A phenylalanine on a β-strand, beside a leucine and close to a group of acidic side chains, marked the site on the target, a DUF4279 domain-containing protein from Spirosoma. The binder was a 117-residue nanobody, numbered here sequentially along its chain. All structures and changes in binding came from computational modelling of the interface, not from measurement.

Target sequence: MKREICYLNTDLNLIAPYDLAPLAQALVAHGVLFSLYVGPYQNGLWSATFETSGSSSEPDLTIGVMLMAIDGLDEPSRKLWAACTRREFDIGYECGDEPRVFSQHLSTTILARIAGVGARVVLTLYAANPHSGSKLDEK

Starting nanobody: QVQLQESGGGLVQPGGSLRLSCAASGFVSSILAMRWYRQAPGEEREFVAFILWSTGRTNYADSVKGRFTISRDNGKNTLYLQMNSLKPEDTAVYFCVARLRDKRQSWGQGTQVTVSS

Here is the predicted structure of the unmutated complex.
């Protein structure tokens, strides 16, 4: 049976020239975001990656939850947010054979809020691999 | 890909204990974090516990704090949920979930926990 294209999740990714641990603590403080990584990145930079604590079937809703956490930052944390050199919502899809055309919408409200916090959108598309996690993963 | 298999569910009286296991296999080096969720009949899945795979940092739903402990076996790629002081409200199918580096989530098939007198 052919695999359908599906939404996986959205990550919030940050890059900064300083330790992101204080900002990460502020972002996760209300239990709606979980950090997946906070620490060193390449070239002397630091990175942080977050996902939502609940499941969502749509990127619009997921990003809305993330934006509420960002909107709730106190003034010192908002300065750290603004000082990041990269702020992005990374929307992930597993590609498949169907449907022949796939469409996903972000509302104008969410797009305006993304721009308002100085973030960009990344679309990450994973090609279908029928044997991923099998012989292709061996060395 | 990562495959997950839960075990350890069963019938237990209120106040009892169970230990759930979740064995991970396949491309286990891609695992960033693991979770337990539960789902009672007719209800949405509910977050139970989280562990960050690299550091062991944990987080729990308020309803289970102090009673449940999530942990991992470093040598065997196995996730555990120790459940103590069980209540009828804990009755559900429990799922382990692996959050992978590439945003994918791998779900086990679930193990039934029933707390009844």
């Amino acid at each position: 049976m052919k695999r359908e294209i599906c939404y996986l999740n959205t990550d919030l990714n940050l890059i900064a020239p300083y330790d992101l641990a204080p900002l990460a603590q502020a972002l996760v403080a209300h239990g709606v975001l979980f950090s997946l990584y906070v620490g060193p990145y390449q070239n002397g930079l630091w990175s942080a990656t977050f996902e939502t604590s609940g499941s969502s079937s749509e990127p619009d809703l997921t990003i809305g939850v993330m934006l509420m956490a960002i909107d709730g930052l106190d003034e010192p944390s908002r300065k750290l947010w603004a000082a990041c050199t990269r702020r992005e919502f990374d929307i992930g899809y597993e590609c498949g054979d169907e449907p022949r055309v796939f469409s996903q919408h972000l509302s104008t409200t969410i797009l305006a809020r993304i721009a308002g916090v100085g973030a960009r959108v990344v679309l990450t598309l994973y090609a279908a691999n029928p044997h991923s996690g099998s012989k292709l993963d061996e060395k | 890909q990562v495959q997950l298999q839960e075990s350890g569910g069963g019938l237990v009286q209120p106040g009892g204990s169970l230990r759930l296991s979740c064995a991970a296999s396949g491309f286990v080096s891609s695992i960033l974090a693991m979770r337990w969720y539960r789902q009672a009949p007719g209800e949405e899945r509910e977050f139970v516990a989280f562990i960050l795979w690299s550091t062991g940092r944990t987080n729990y739903a308020d309803s289970v704090k102090g009673r449940f402990t999530i942990s991992r076996d470093n040598g065997k790629n196995t996730l555990y949920l120790q459940m103590n002081s069980l209540k009828p409200e804990d009755t559900a199918v429990y799922f382990c979930v692996a959050r992978l580096r590439d945003k994918r989530q791998s779900w086990g098939q679930g193990t039934q926990v029933t707390v009844s007198s």

In the starting model, binder F47, F50 and N59 gathered around target F34, while L32 and L52 lay against target L36. Binder R35, R99, K103 and R104 faced the acidic target residues D11, E51, D90 and E94. Each design was built on the best one so far, called the template, and compared with it.

The first design made the swap K103→P in CDR3. The lysine had lain across target L8, N9 and G92 and formed salt bridges with D11 and D90. Relative to the template, the swap weakened the predicted association, and no reliable pose emerged. Proline can neither reach nor hydrogen-bond as lysine does, and it may also have constrained the loop.

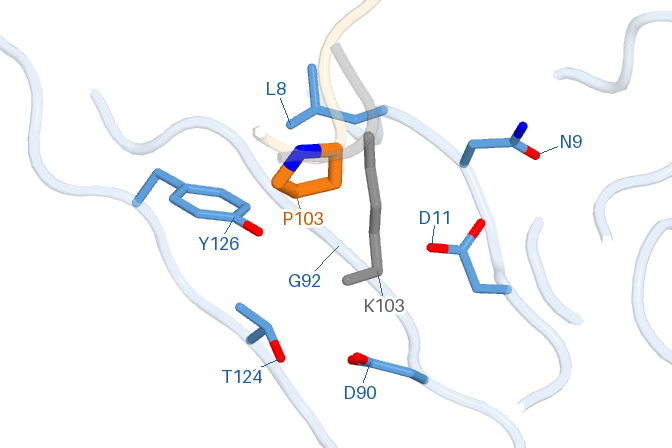
K103→P overlaid on the earlier pose near target D11 and D90, with the old side chain gray, the new one orange and target residues blue. Each close-up shows one of several predicted models, with close polar atoms joined by dashes; some don't hold up in repeat predictions, and the text doesn't count them.

The next design combined D102→G with K103→G, removing the same lysine and an aspartate that touched target Y126 and hydrogen-bonded to it through the backbone. The variant's modelled hold was looser, and its placement was uncertain. Adjacent glycines offer no side chains to the target and probably made the loop more flexible.

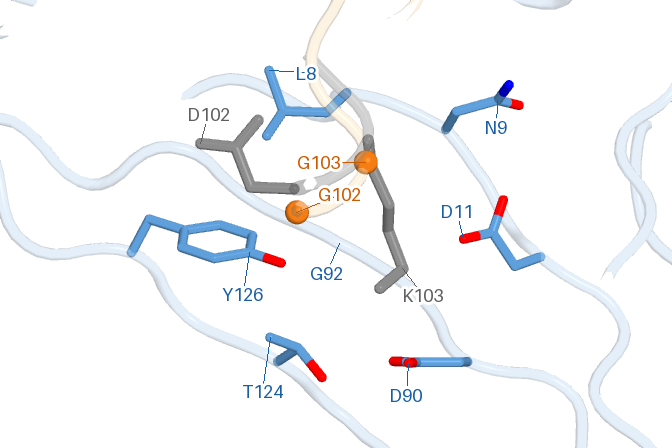
D102→G and K103→G overlaid on the earlier pose near target D11, D90 and Y126.

F50→Y in CDR2 was then paired with D102→M. The old residues had rested on target F34 and Y126, respectively. Predicted engagement was greatly enhanced, and this design became the template. In a shifted pose, binder Y50 stayed on F34 and added a hydrogen bond to the backbone of target S35, while M102 lay against Y126 without the former backbone bond. Methionine plausibly suited an aromatic neighbor better than aspartate did, although neither swap was tested alone.

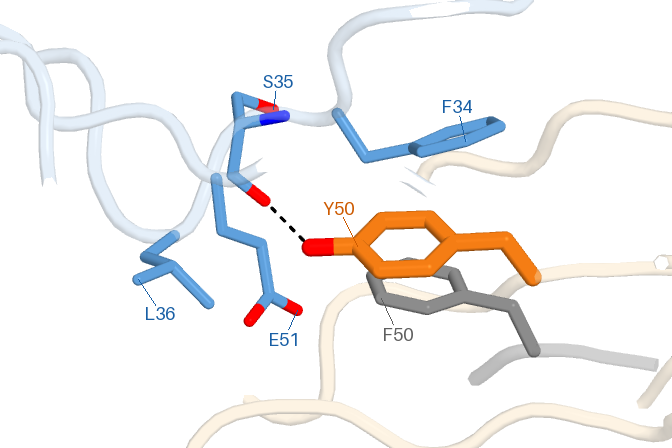
F50→Y beside target F34, S35, L36 and E51.

Another design joined M102→D to K103→P. Both old residues touched target Y126, and the lysine now hydrogen-bonded to it as well as bridging to D11 and D90. The computed association was much weaker, with no dependable pose. The design repeated the earlier proline substitution and also gave up the methionine's nonpolar contact, so both changes may have contributed.

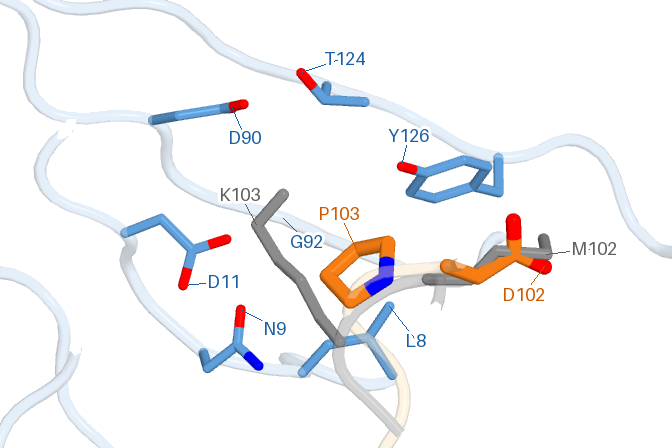
M102→D and K103→P near target D11, D90 and Y126.

N59→Q and R99→Q came next. The CDR2 asparagine had touched target F34, and the CDR3 arginine had lain on L36 while forming salt bridges with D11 and E51. Judged against the template, the predicted hold was far looser, and the model could not place the binder with confidence. Losing a charge between these carboxylates was a plausible cost, but it could not be separated from lengthening residue 59.

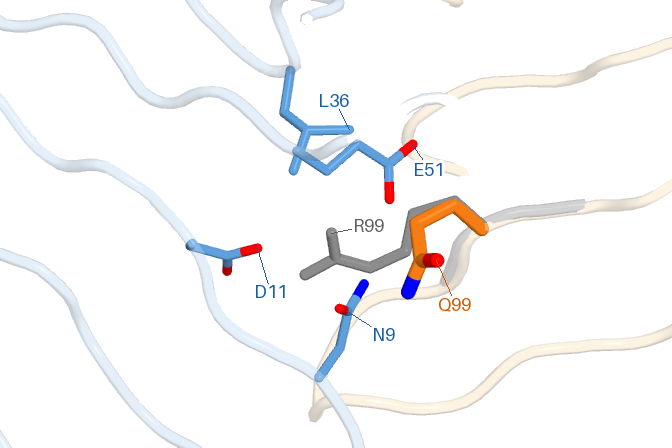
R99→Q overlaid on the earlier pose near target D11, L36 and E51.

Y50→F was combined with K103→S, altering the tyrosine that met target F34 and the S35 backbone, and the lysine that reached D11, D90 and Y126. Engagement was expected to be severely impaired, and no trustworthy pose was found. Serine was probably too short to stand in for the lysine, though the tyrosine's hydroxyl had been removed at the same time.

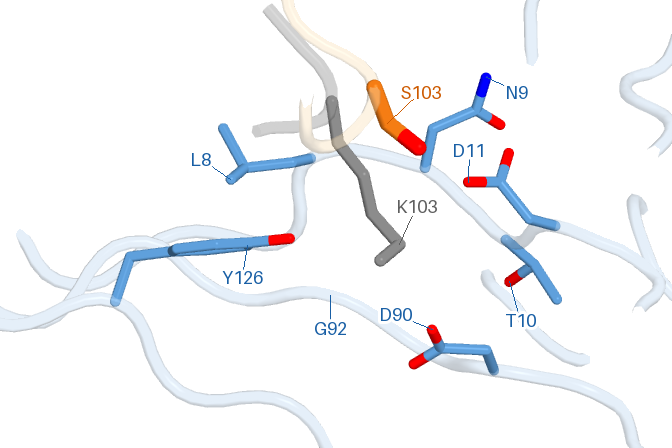
K103→S overlaid on the earlier pose near target D11, D90 and Y126.

R57→T changed a CDR2 arginine that had hydrogen-bonded to target S35 at the start but had no stable contact in the current template. The swap strengthened the predicted association and was carried forward. The threonine made no stable contact either. Elsewhere, binder R35 gained a hydrogen bond to the backbone of target S53, and K103 lost its salt bridge with target D11. These contacts did not clearly explain the gain.

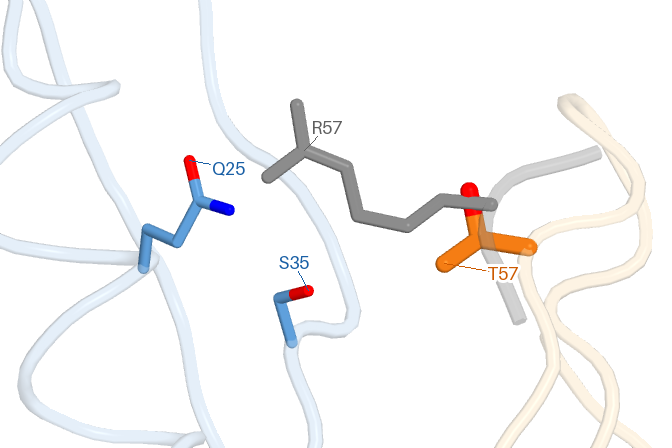
R57→T near target Q25 and S35.

N59→T replaced the asparagine at the edge of target F34. The modelled hold was neither firmer nor looser, and the template was retained. The threonine did not keep the F34 contact, and binder R35 lost its bond to the backbone of target S53, suggesting that neither interaction was essential.

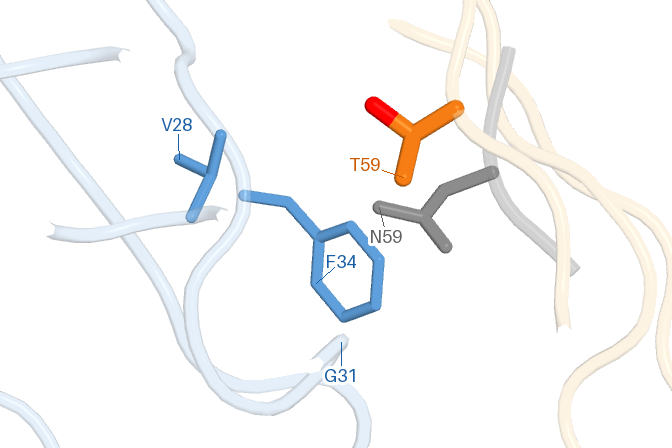
N59→T near target V28, G31 and F34.

R101→S altered a CDR3 arginine with no lasting target contact. Predicted engagement was preserved, and the swap was not adopted. The serine also stayed free of the target, so a positive charge without a partner seemed to contribute little here.

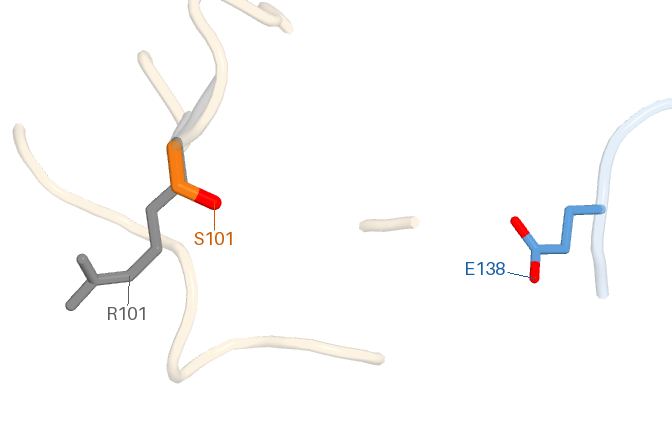
R101→S near target E138.

S30→Y in CDR1 accompanied R99→Y. The serine had made no regular contact, whereas the arginine had engaged target D11, E51 and L36. The pair left the computed association about the same, and the template stood. The pose moved, with binder Y99 settling on target F34 and L36 and Y30 remaining unengaged. Binder R35 gave up its salt bridge with target E51 and its bonds to the T52 and S53 backbone, and touched F34 instead. Binder L32 gained contact with target L36, and Y50 a hydrogen bond to target S35. New packing may have offset the lost polar interactions.

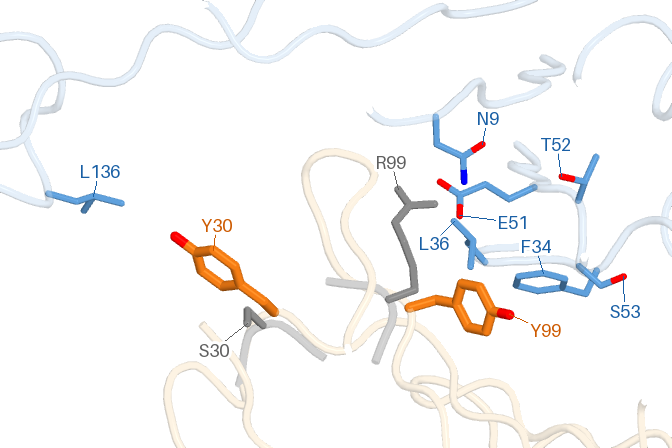
S30→Y and R99→Y with target F34, L36, E51 and L136.

Y50→F was next tried with L52→W. The tyrosine had contacted target F34 and S35, and the leucine had rested against L36. The variant's predicted hold was far looser, with no settled pose. Tryptophan may have been too bulky for the space beside L36, but its effect was not isolated from that of the lost hydroxyl.

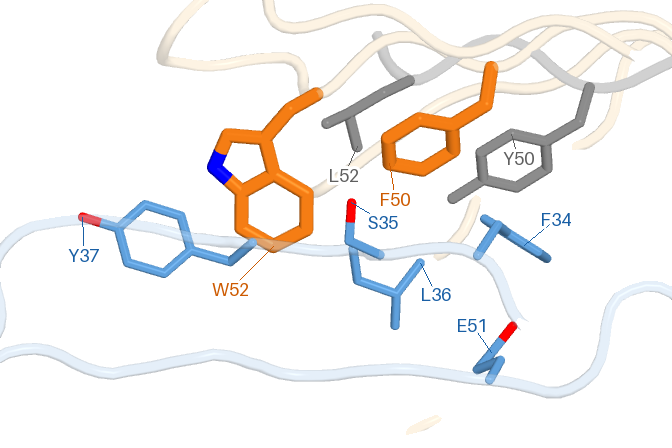
Y50→F and L52→W beside target F34, S35, L36 and Y37.

R101→S was paired with R104→L. Of these arginines only R104 had engaged the target, touching L8 and forming a salt bridge with E94. Engagement was predicted to be impaired. Neither new residue made a lasting contact, and binder R35 lost its bonds to the target backbone, although K103 regained its salt bridge with target D11. Because R101→S alone had been neutral, the likelier cause was the leucine, which could not pair with E94.

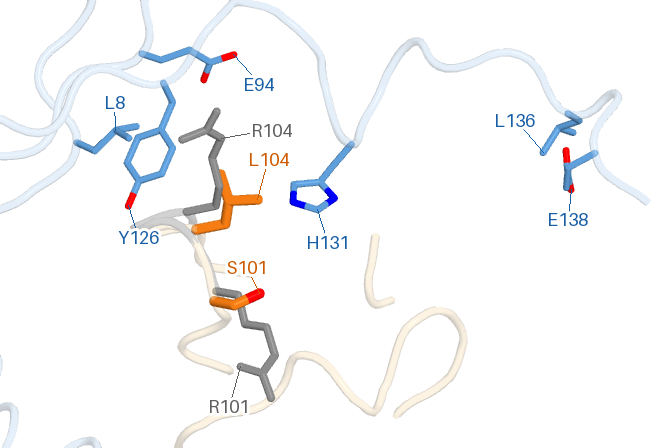
R101→S and R104→L with target L8, E94, Y126 and E138.

R99→I and K103→Y together replaced the arginine bridging target D11 and E51 and the lysine bound to D90 and Y126. Relative to the template, the modelled association was greatly weakened, and the binder had no reliable placement. Removing both charges probably left the acidic patch poorly matched, and the bulkier ring at 103 may have fitted badly.

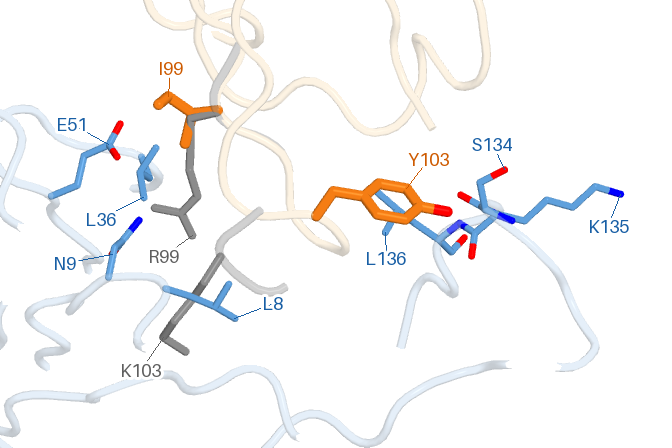
R99→I and K103→Y overlaid on the earlier pose near target L8, N9, L36 and E51.

Y50→F was then combined with Q105→Y. The tyrosine had contacted target F34 and the S35 backbone, while the CDR3 glutamine only grazed N9. The predicted hold was firmer, and this design became the template. Binder F50 stayed on F34 without the backbone bond, and R35 lost its bond to the backbone of target S53. Binder Y105 lay against target E51 and hydrogen-bonded to both N9 and E51. These new interactions were the likely source of the gain, though Y105 was not tested alone. The hydroxyl at 50 appeared dispensable, pointing to the accompanying swaps in the earlier Y50→F designs.

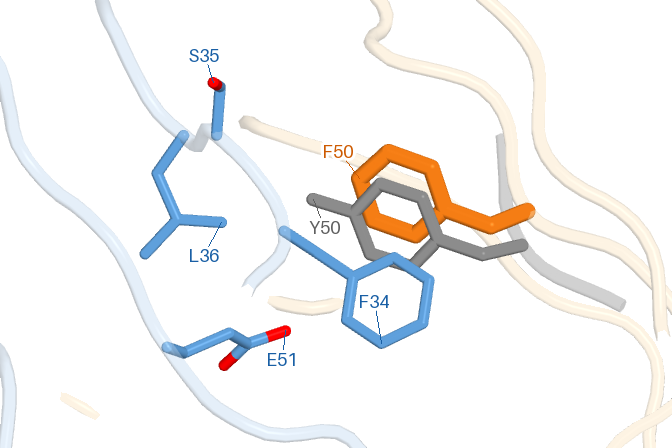
Y50→F beside target F34, S35, L36 and E51.

F27→W and F50→L followed. The CDR1 phenylalanine had no persistent contact, while F50 sat on target F34. Computed engagement was strongly impaired. Binder L50 still touched F34, but the pose changed and K103 no longer packed against target D11, while W27 made no steady contact. Leucine may have supported F34 less well than an aromatic ring, although an indirect effect of the tryptophan could not be excluded.

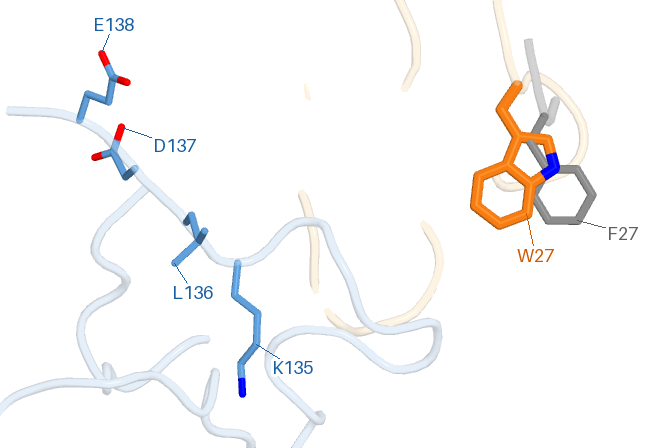
F27→W near target K135, L136, D137 and E138.

F27→R was joined to K103→Q, changing the same unengaged phenylalanine and the lysine that bridged to target D11 and D90 and hydrogen-bonded to Y126. The predicted association was essentially unaltered, and neither swap was kept. Binder R27 found no partner. Q103 lacked the salt bridges but retained target L8 and Y126, and hydrogen-bonded to N9, Y126 and the backbone of N9 and D90. Binder Y105 also gained packing on target N9. A long, flexible hydrogen-bond donor thus seemed able to serve at 103 without a charge.

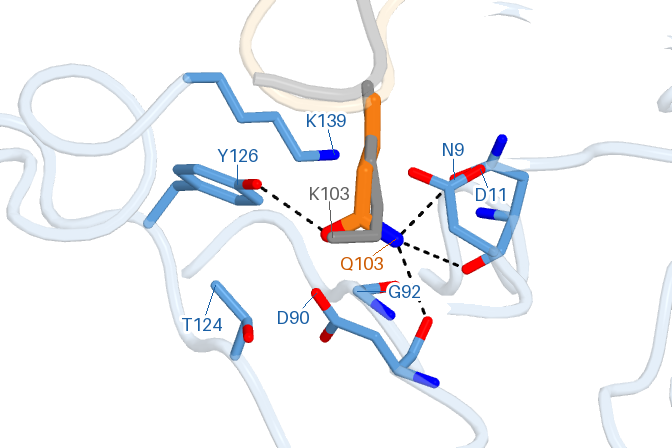
K103→Q among target N9, D11, D90 and Y126.

R99→K exchanged the arginine on target D11, E51 and L36 for another basic residue. Judged against the template, the modelled hold was looser. The lysine kept those contacts, but the pose shifted. Binder Y37 lost its bond to the backbone of target S53, F47 left target F34, and M102 left target Y126, while R35, F47 and F50 made new contacts around target S53 and G54. Charge alone evidently did not suffice, and arginine's longer reach and flat end group may have helped seat the binder.

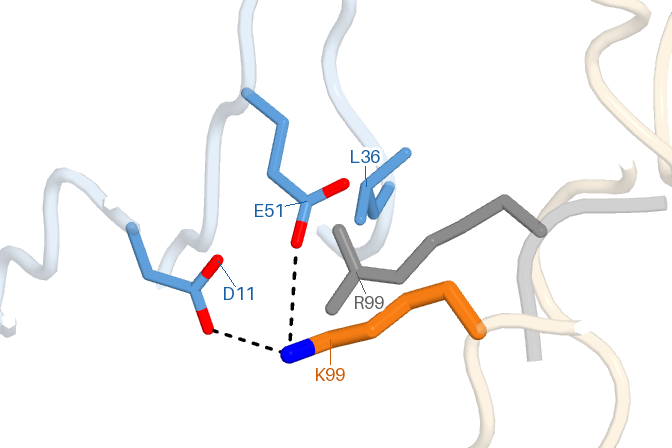
R99→K beside target D11, L36 and E51.

R99→Y was also combined with R101→N. The first arginine had held target D11, E51 and L36, and the second had no stable contact. Engagement was expected to be greatly impaired, and no credible pose was obtained. Tyrosine at 99 had been tolerated earlier, but with a different template and companion swap. Its compensating arrangement may have been unavailable here, though no contacts could confirm this.

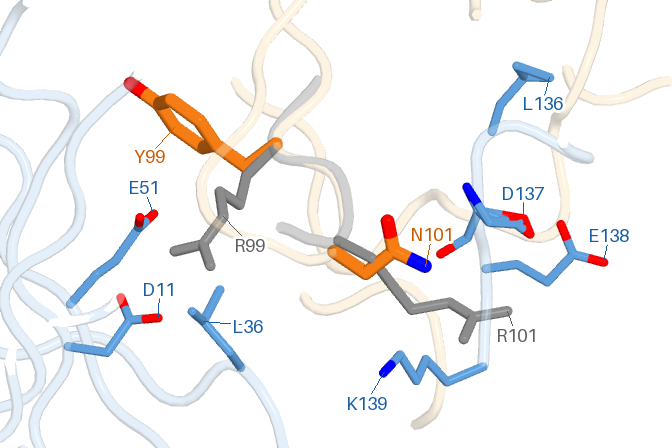
R99→Y and R101→N overlaid on the earlier pose near target D11, L36, E51 and E138.

The best design overall was the template produced by Y50→F with Q105→Y. It differed from the start by R57→T, D102→M and Q105→Y, position 50 having returned to phenylalanine. Its interface was modelled with confidence, and its predicted binding was far stronger than that of the starting nanobody.

Final nanobody: QVQLQESGGGLVQPGGSLRLSCAASGFVSSILAMRWYRQAPGEEREFVAFILWSTGTTNYADSVKGRFTISRDNGKNTLYLQMNSLKPEDTAVYFCVARLRMKRYSWGQGTQVTVSS

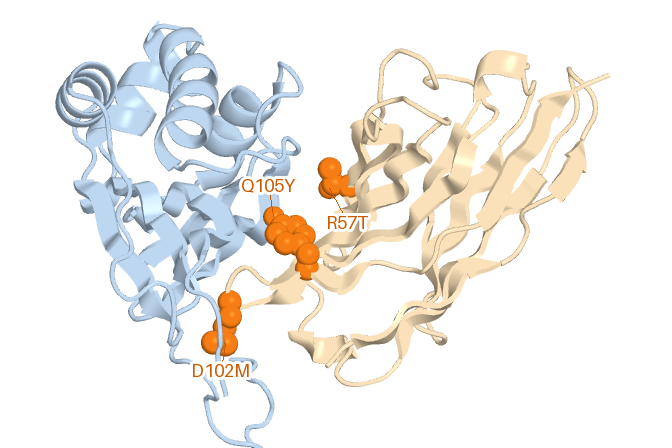
The final complex, with the target pale blue, the binder pale orange and side chains that differ from the start shown as orange spheres.

Overall, the predictions favored nonpolar cover for target F34 and L36, supplied by binder F47, an aromatic ring at 50 and leucines at 32 and 52. They favored long polar side chains for the acidic region: arginine at 99 between target D11 and E51, arginine at 104 against E94, and lysine or glutamine at 103 near D90 and Y126. In the best model, binder R35 also paired with target E51, and Y37 bonded to the backbone of target S53. The improved designs brought methionine at 102 against target Y126, tyrosine at 105 against target N9 and E51, and threonine at 57, while positions 59 and 101 each tolerated a small polar replacement. The predictions argued against proline at 103 and lysine at 99. With less certainty, because the swaps came in pairs, they also disfavored glycine, serine or tyrosine at 103, leucine at 50 or 104, tryptophan at 52 and, in most settings, an uncharged residue at 99.